Side-chain changes in a minibinder against the toxin HigB

A tryptophan sits on a strand of the bacterial toxin HigB, among phenylalanines and charged side chains. This surface of HigB, a type II toxin-antitoxin protein, was the target for a 63-residue helical minibinder. All structures and outcomes described here came from computation, and none was measured.

Target sequence: MRVFVKKTLRNYWLSHAETKSQLDSWYKVAVKSEWKNPHDIKAMYPKASIIANNRVVFDIVGGNYRLIVKFNYEFGWAFIRFIGTHSEYNNIDATEI

Starting binder: MEELVEEFSKLVAKSKKGKKAKKLLKKMLDVADKEFLSKGEDPDESDMEKVFQSAIEAIKKMQ

In the starting model, that tryptophan, target W77, touched binder V5 and F8 in helix 1, L25 in helix 2 and F52 in helix 3. Each variant was made from the current lead, meaning the best design so far, and compared with it.

1. D33Q replaced an aspartate in binder helix 2 that formed a salt bridge with target R2. As a result of the mutation, predicted affinity held, and the starting design remained the current lead. Q33 made a hydrogen bond to R2, which suggested that a neutral polar partner could stand in for the charged one.

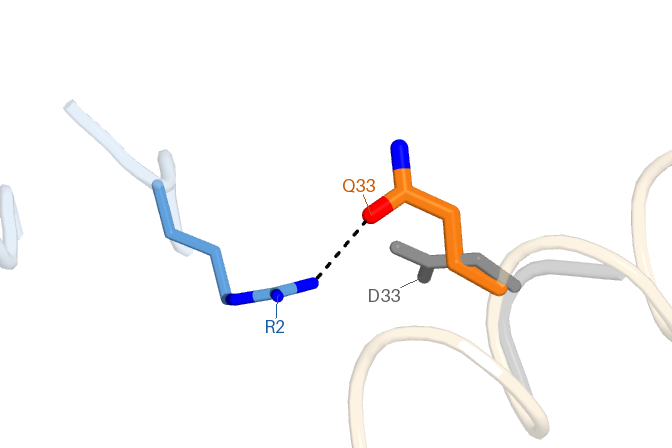
D33Q beside target R2, with the old side chain in gray, the new one in orange and the target residue in blue. Throughout, dashed lines are the polar contacts of just the one model drawn; a bond that most other predictions lack is treated as absent in the text.

2. M1F and L25Y put aromatic rings in place of binder M1, which rested on target F79, and helix 2 residue L25, which rested on target W77. The target was predicted to find this variant a far looser partner, and it was dropped. No reliable binding pose emerged. One or both rings may have crowded the interface, but their effects could not be separated.

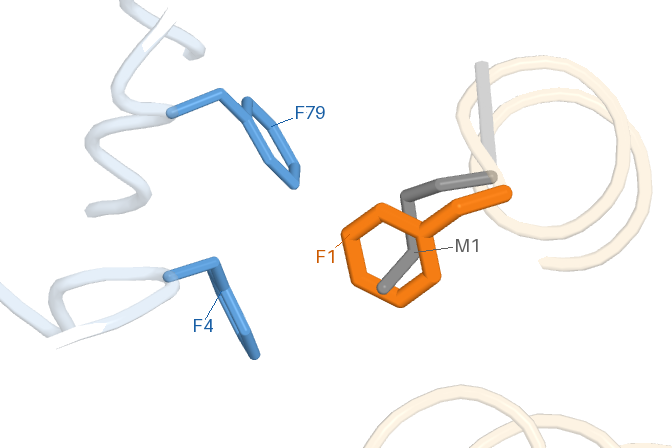
M1F with target F4 and F79.

3. K22R changed a helix 2 lysine that paired with target E74 and lay against target F75. The computed verdict was a probable improvement, and the variant became the current lead. R22 kept these contacts and added a hydrogen bond to the backbone of E74. Arginine's broad guanidinium group probably helped by reaching side chain and backbone at once.

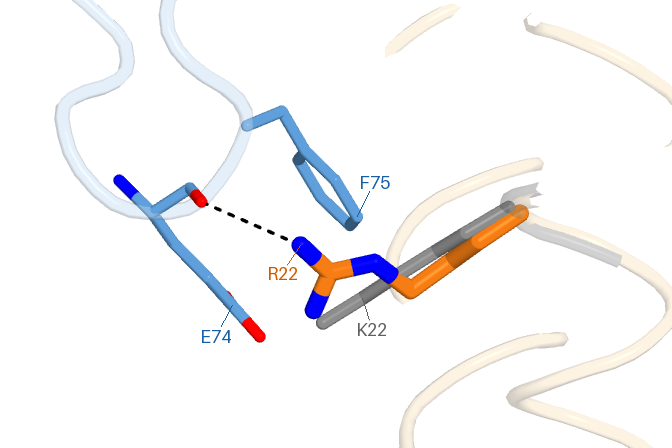
K22R with target E74 and F75.

4. L25A and D33E altered helix 2, where the leucine touched target W77 and the aspartate paired with target R2. After these mutations, predicted affinity was lower, and neither was kept. E33 preserved the salt bridge, but A25 made no lasting contact, and binder F52 lost touch with target F4. Lost hydrophobic packing seemed the likelier cause, although neither mutation was tested alone.

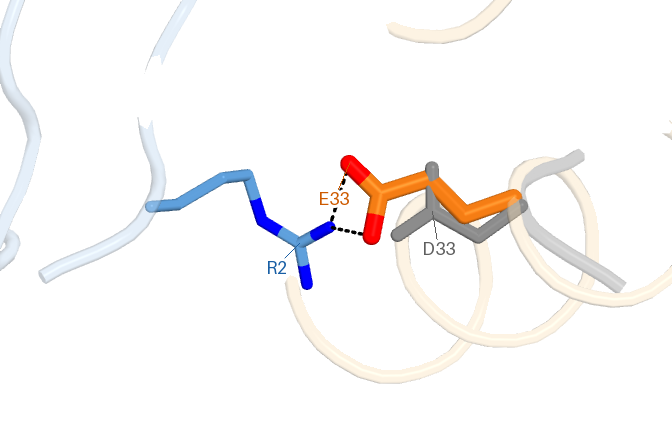
D33E with target R2.

5. D33G removed the helix 2 side chain that bridged to target R2. The binder was expected to bind far worse, so D33 stayed. The variant could not be placed on the target with confidence. Since glutamine had been tolerated, loss of charge alone was an unlikely explanation. Glycine offers no side-chain hydrogen bond and may also have destabilized the helix.

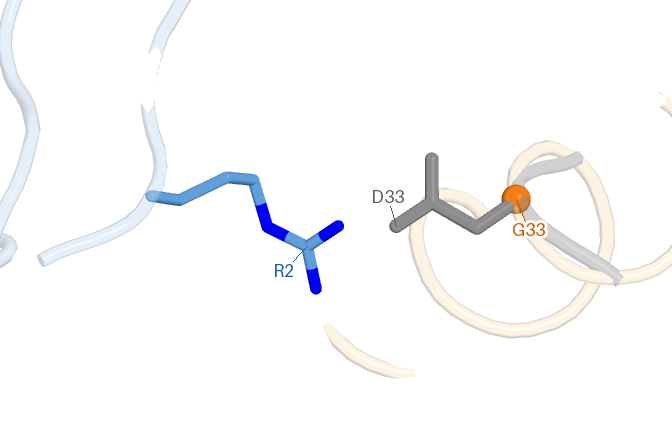
D33G laid onto the earlier design's pose, with target R2.

6. E2N replaced a helix 1 glutamate that, in the current lead, formed salt bridges with target R55 and K70. Modelled affinity decreased as a result, and the mutation was discarded. N2 only grazed target R55, K70 and R81. The short, neutral amide apparently gave up ion pairing without supplying any packing in exchange.

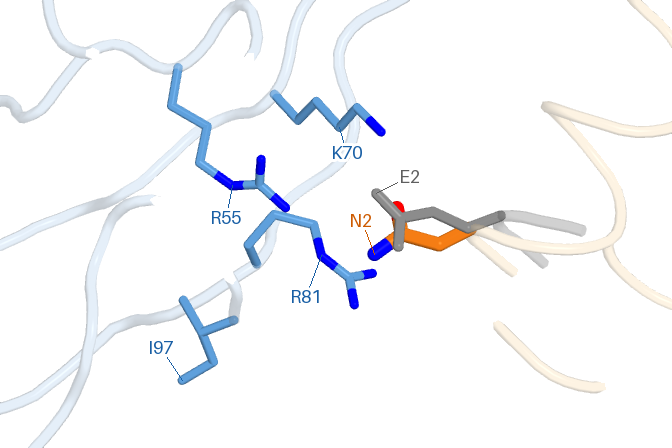
E2N with target R55, K70, R81 and I97.

7. M48L exchanged a helix 3 methionine that lay against target F4. The target was predicted to find this an essentially unchanged partner, and the current lead stood. L48 touched target F4 and V5, while binder E45 lost a salt bridge to target R81. Another hydrophobic side chain seemed acceptable here, with the gain and loss perhaps cancelling.

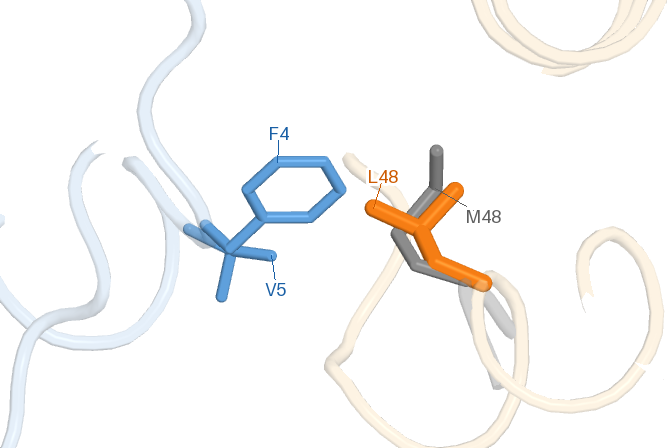
M48L with target F4 and V5.

8. F52P substituted proline for the helix 3 phenylalanine that contacted target F4 and W77. The prediction was a severe impairment, and F52 was retained. The model gave no dependable bound arrangement. Proline lacks both the aromatic ring and the backbone hydrogen needed for helical bonding, so it probably damaged the contact surface and its support together.

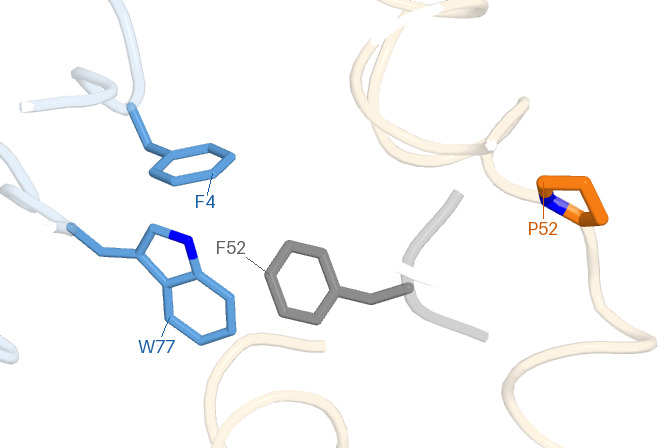
F52P laid onto the earlier design's pose, with target F4 and W77.

9. S9V changed a helix 1 serine that only brushed target N72 and F75. After the mutation, computed affinity was higher, and V9 joined R22 in the current lead. The valine settled against target F75 and W77. Elsewhere, binder M1 gained contact with target F4, binder F8 lost contact with target F75, and binder E45 lost its bridge to target R81. A small nonpolar group probably suited these aromatic neighbours better than a hydroxyl.

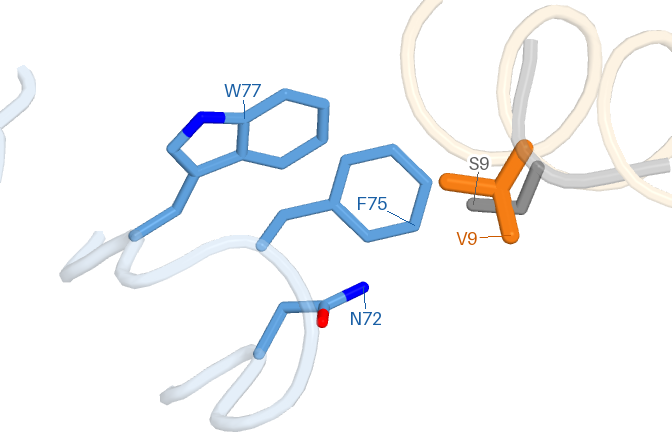
S9V with target N72, F75 and W77.

10. M48K introduced lysine where the helix 3 methionine met target F4. The binder was predicted to bind worse, and the mutation was not kept. K48 lay along target F4 and V5, but its positive charge came near target R2. Repulsion, perhaps with the cost of partly burying a charge, would explain why lysine fared worse than leucine.

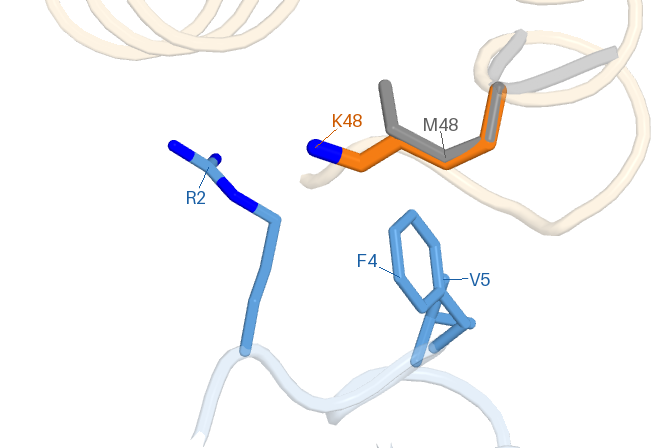
M48K with target R2, F4 and V5.

11. V5L enlarged the binder's helix 1 valine, which sat against target W77 and F79. As a result, predicted affinity fell sharply, and the valine stayed. L5 touched the same residues, while binder E2 gained packing against target K70 and binder F8 regained target F75. These contacts did not explain the loss, though the space may have fitted valine's shape more closely.

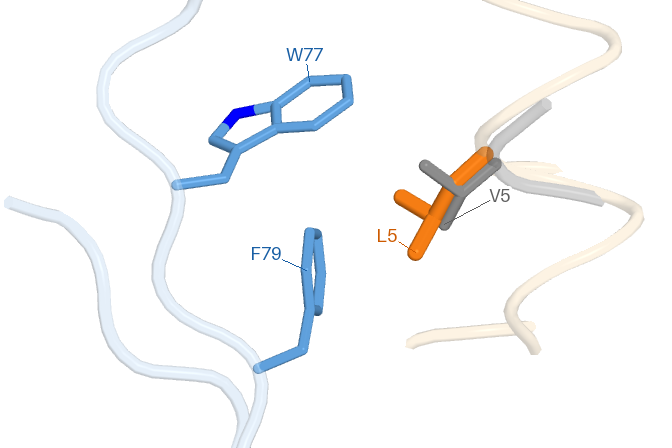
Binder mutation V5L with target W77 and F79.

12. L37A and M48Y changed a helix 2 leucine with no persistent target contact and the helix 3 methionine on target F4. The target was expected to find this variant a tighter partner, and both mutations entered the current lead. Y48 covered target F4 and V5, while A37 stayed out of contact. Binder D42 also gained packing against target R10, and binder E45 against target V5. The tyrosine's broad ring was a plausible contributor, but no variant isolated it.

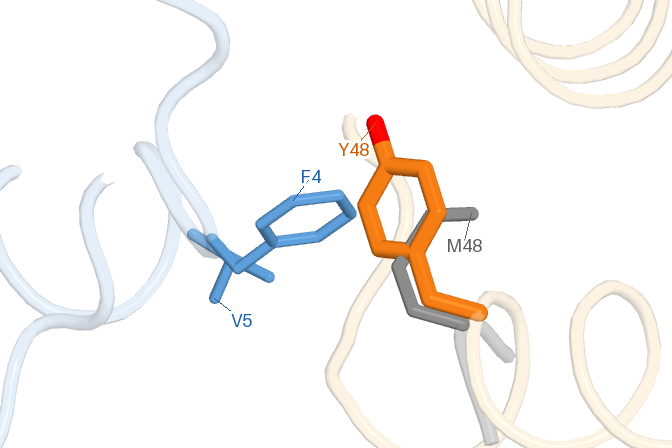
M48Y with target F4 and V5.

13. E45Q neutralized the helix 3 glutamate that leaned on target V5. The prediction was a probable wash, and E45 was retained. Q45 scarcely reached that valine, and binder D42 lost its packing against target R10. Neither these contacts nor the charge at position 45 appeared to contribute much.

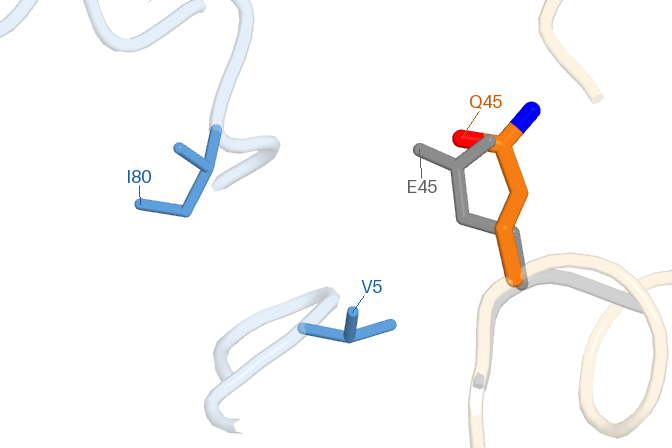
E45Q with target V5 and I80.

14. E45D and Y48E altered helix 3, where the glutamate touched target V5 and the tyrosine touched target F4 and V5. Afterwards, modelled affinity was far lower, and the pair was rejected. D45 merely skimmed target F4, V5 and T8, E48 kept only F4, and binder D42 lost its packing against target R10. Placing a carboxylate against a nonpolar patch was probably costly, in keeping with M48K, although E45D may have shared the blame.

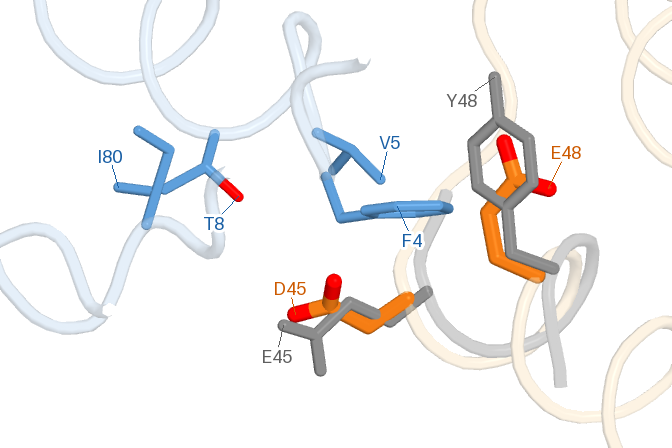
Y48E and E45D with target F4, V5, T8 and I80.

15. F8Y and K26E added a hydroxyl to the helix 1 ring on target W77 and reversed a helix 2 charge that lightly touched target R2. The binder was predicted to bind about equally well, and neither mutation was carried forward. Y8 stayed on W77 and E26 formed a salt bridge with R2, while binder D42 lost its packing against target R10. The new bridge may have added little because binder D30 and D33 already served that arginine.

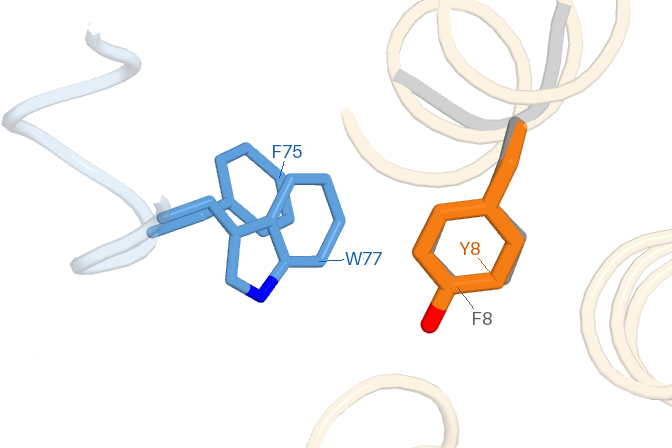
F8Y with target F75 and W77.

16. D42E lengthened a binder loop aspartate that lay against target K7 and R10 and formed a salt bridge with R10. Computed affinity held, and the current lead was unchanged. E42 reproduced the same contacts, probably because the loop and the long basic side chains could accommodate an extra methylene group.

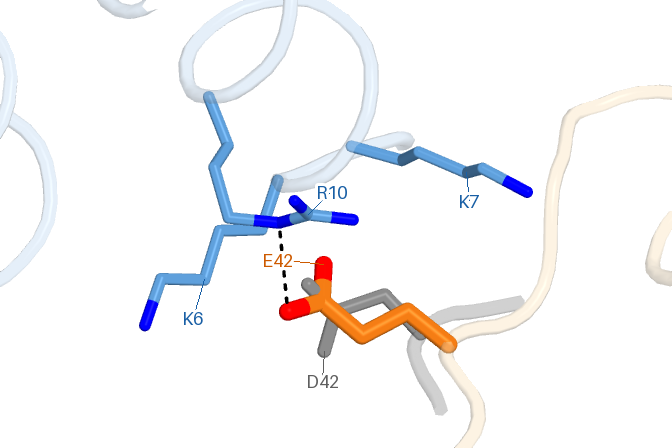
D42E with target K6, K7 and R10.

17. E2L and K39R replaced the helix 1 glutamate, by then paired with target K70 and R81, and a helix 2 lysine with no regular target contact. The target was predicted to find this a tighter partner, and the variant became the current lead. L2 nestled against target K70, F79 and R81, R39 stayed out of contact, and binder D42 lost its packing against target R10. Unlike asparagine, leucine may have repaid the lost salt bridges by covering the ring and the hydrocarbon stems of the basic residues. A contribution from K39R could not be excluded.

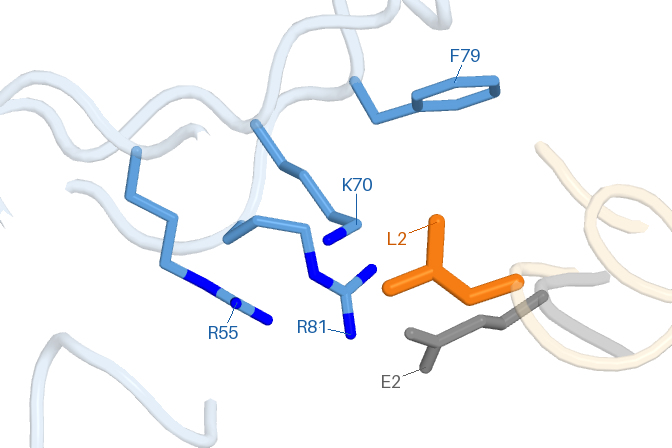
E2L with target R55, K70, F79 and R81.

18. L25R and F52Y changed the helix 2 leucine on target W77 and the helix 3 phenylalanine on target F4 and W77. The computed verdict was a large impairment, and both mutations were discarded. No trustworthy complex was obtained. A charge and a hydroxyl were probably hard to bury in this hydrophobic centre, though either mutation might have been responsible.

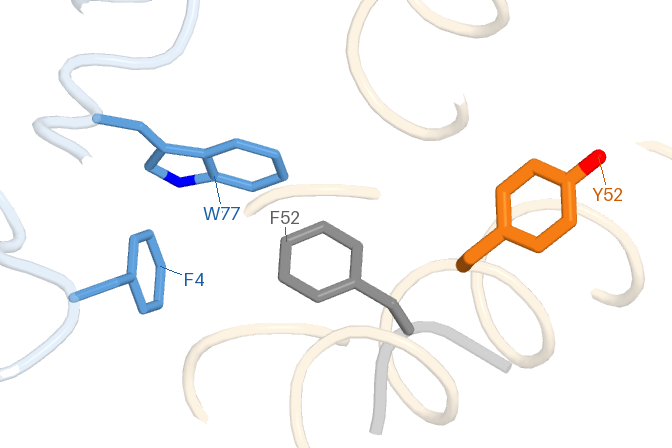
F52Y with target F4 and W77.

The best design overall was variant 17, which carried E2L, S9V, K22R, L37A, K39R and M48Y. It was predicted to bind far better than the starting design, and its interface was modelled with confidence.

Final binder: MLELVEEFVKLVAKSKKGKKARKLLKKMLDVADKEFASRGEDPDESDYEKVFQSAIEAIKKMQ

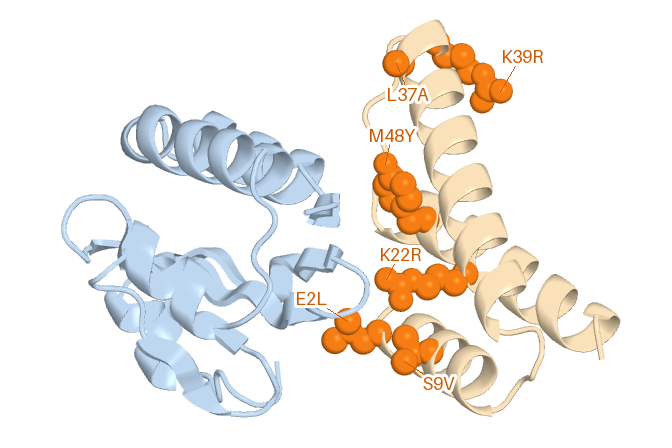
The whole final complex, with the target in pale blue, the binder in pale orange and the side chains that differ from the start as orange spheres.

Above all, the predictions favored a closely fitted nonpolar surface over target F4, F75, W77 and F79. On the binder, this meant valines at positions 5 and 9, leucine at 25 and phenylalanine at 52, supported by M1, F8, V12 and L29. Position 48 suited an uncharged, largely hydrophobic side chain. Tyrosine there and leucine at position 2 both appeared in improved variants, although each arrived with a second mutation.

Around this centre, the predictions favored arginine at binder position 22 for target E74, an acid or amide at 33 for target R2, and either acid at 42 for target R10. An extra salt bridge to R2 brought no evident gain. They disfavored leucine at binder position 5, asparagine at 2, a charge at 48, glycine at 33 and proline at 52. Every variant that replaced L25 also fared worse, always alongside another mutation, so the predictions favored leaving that leucine against target W77.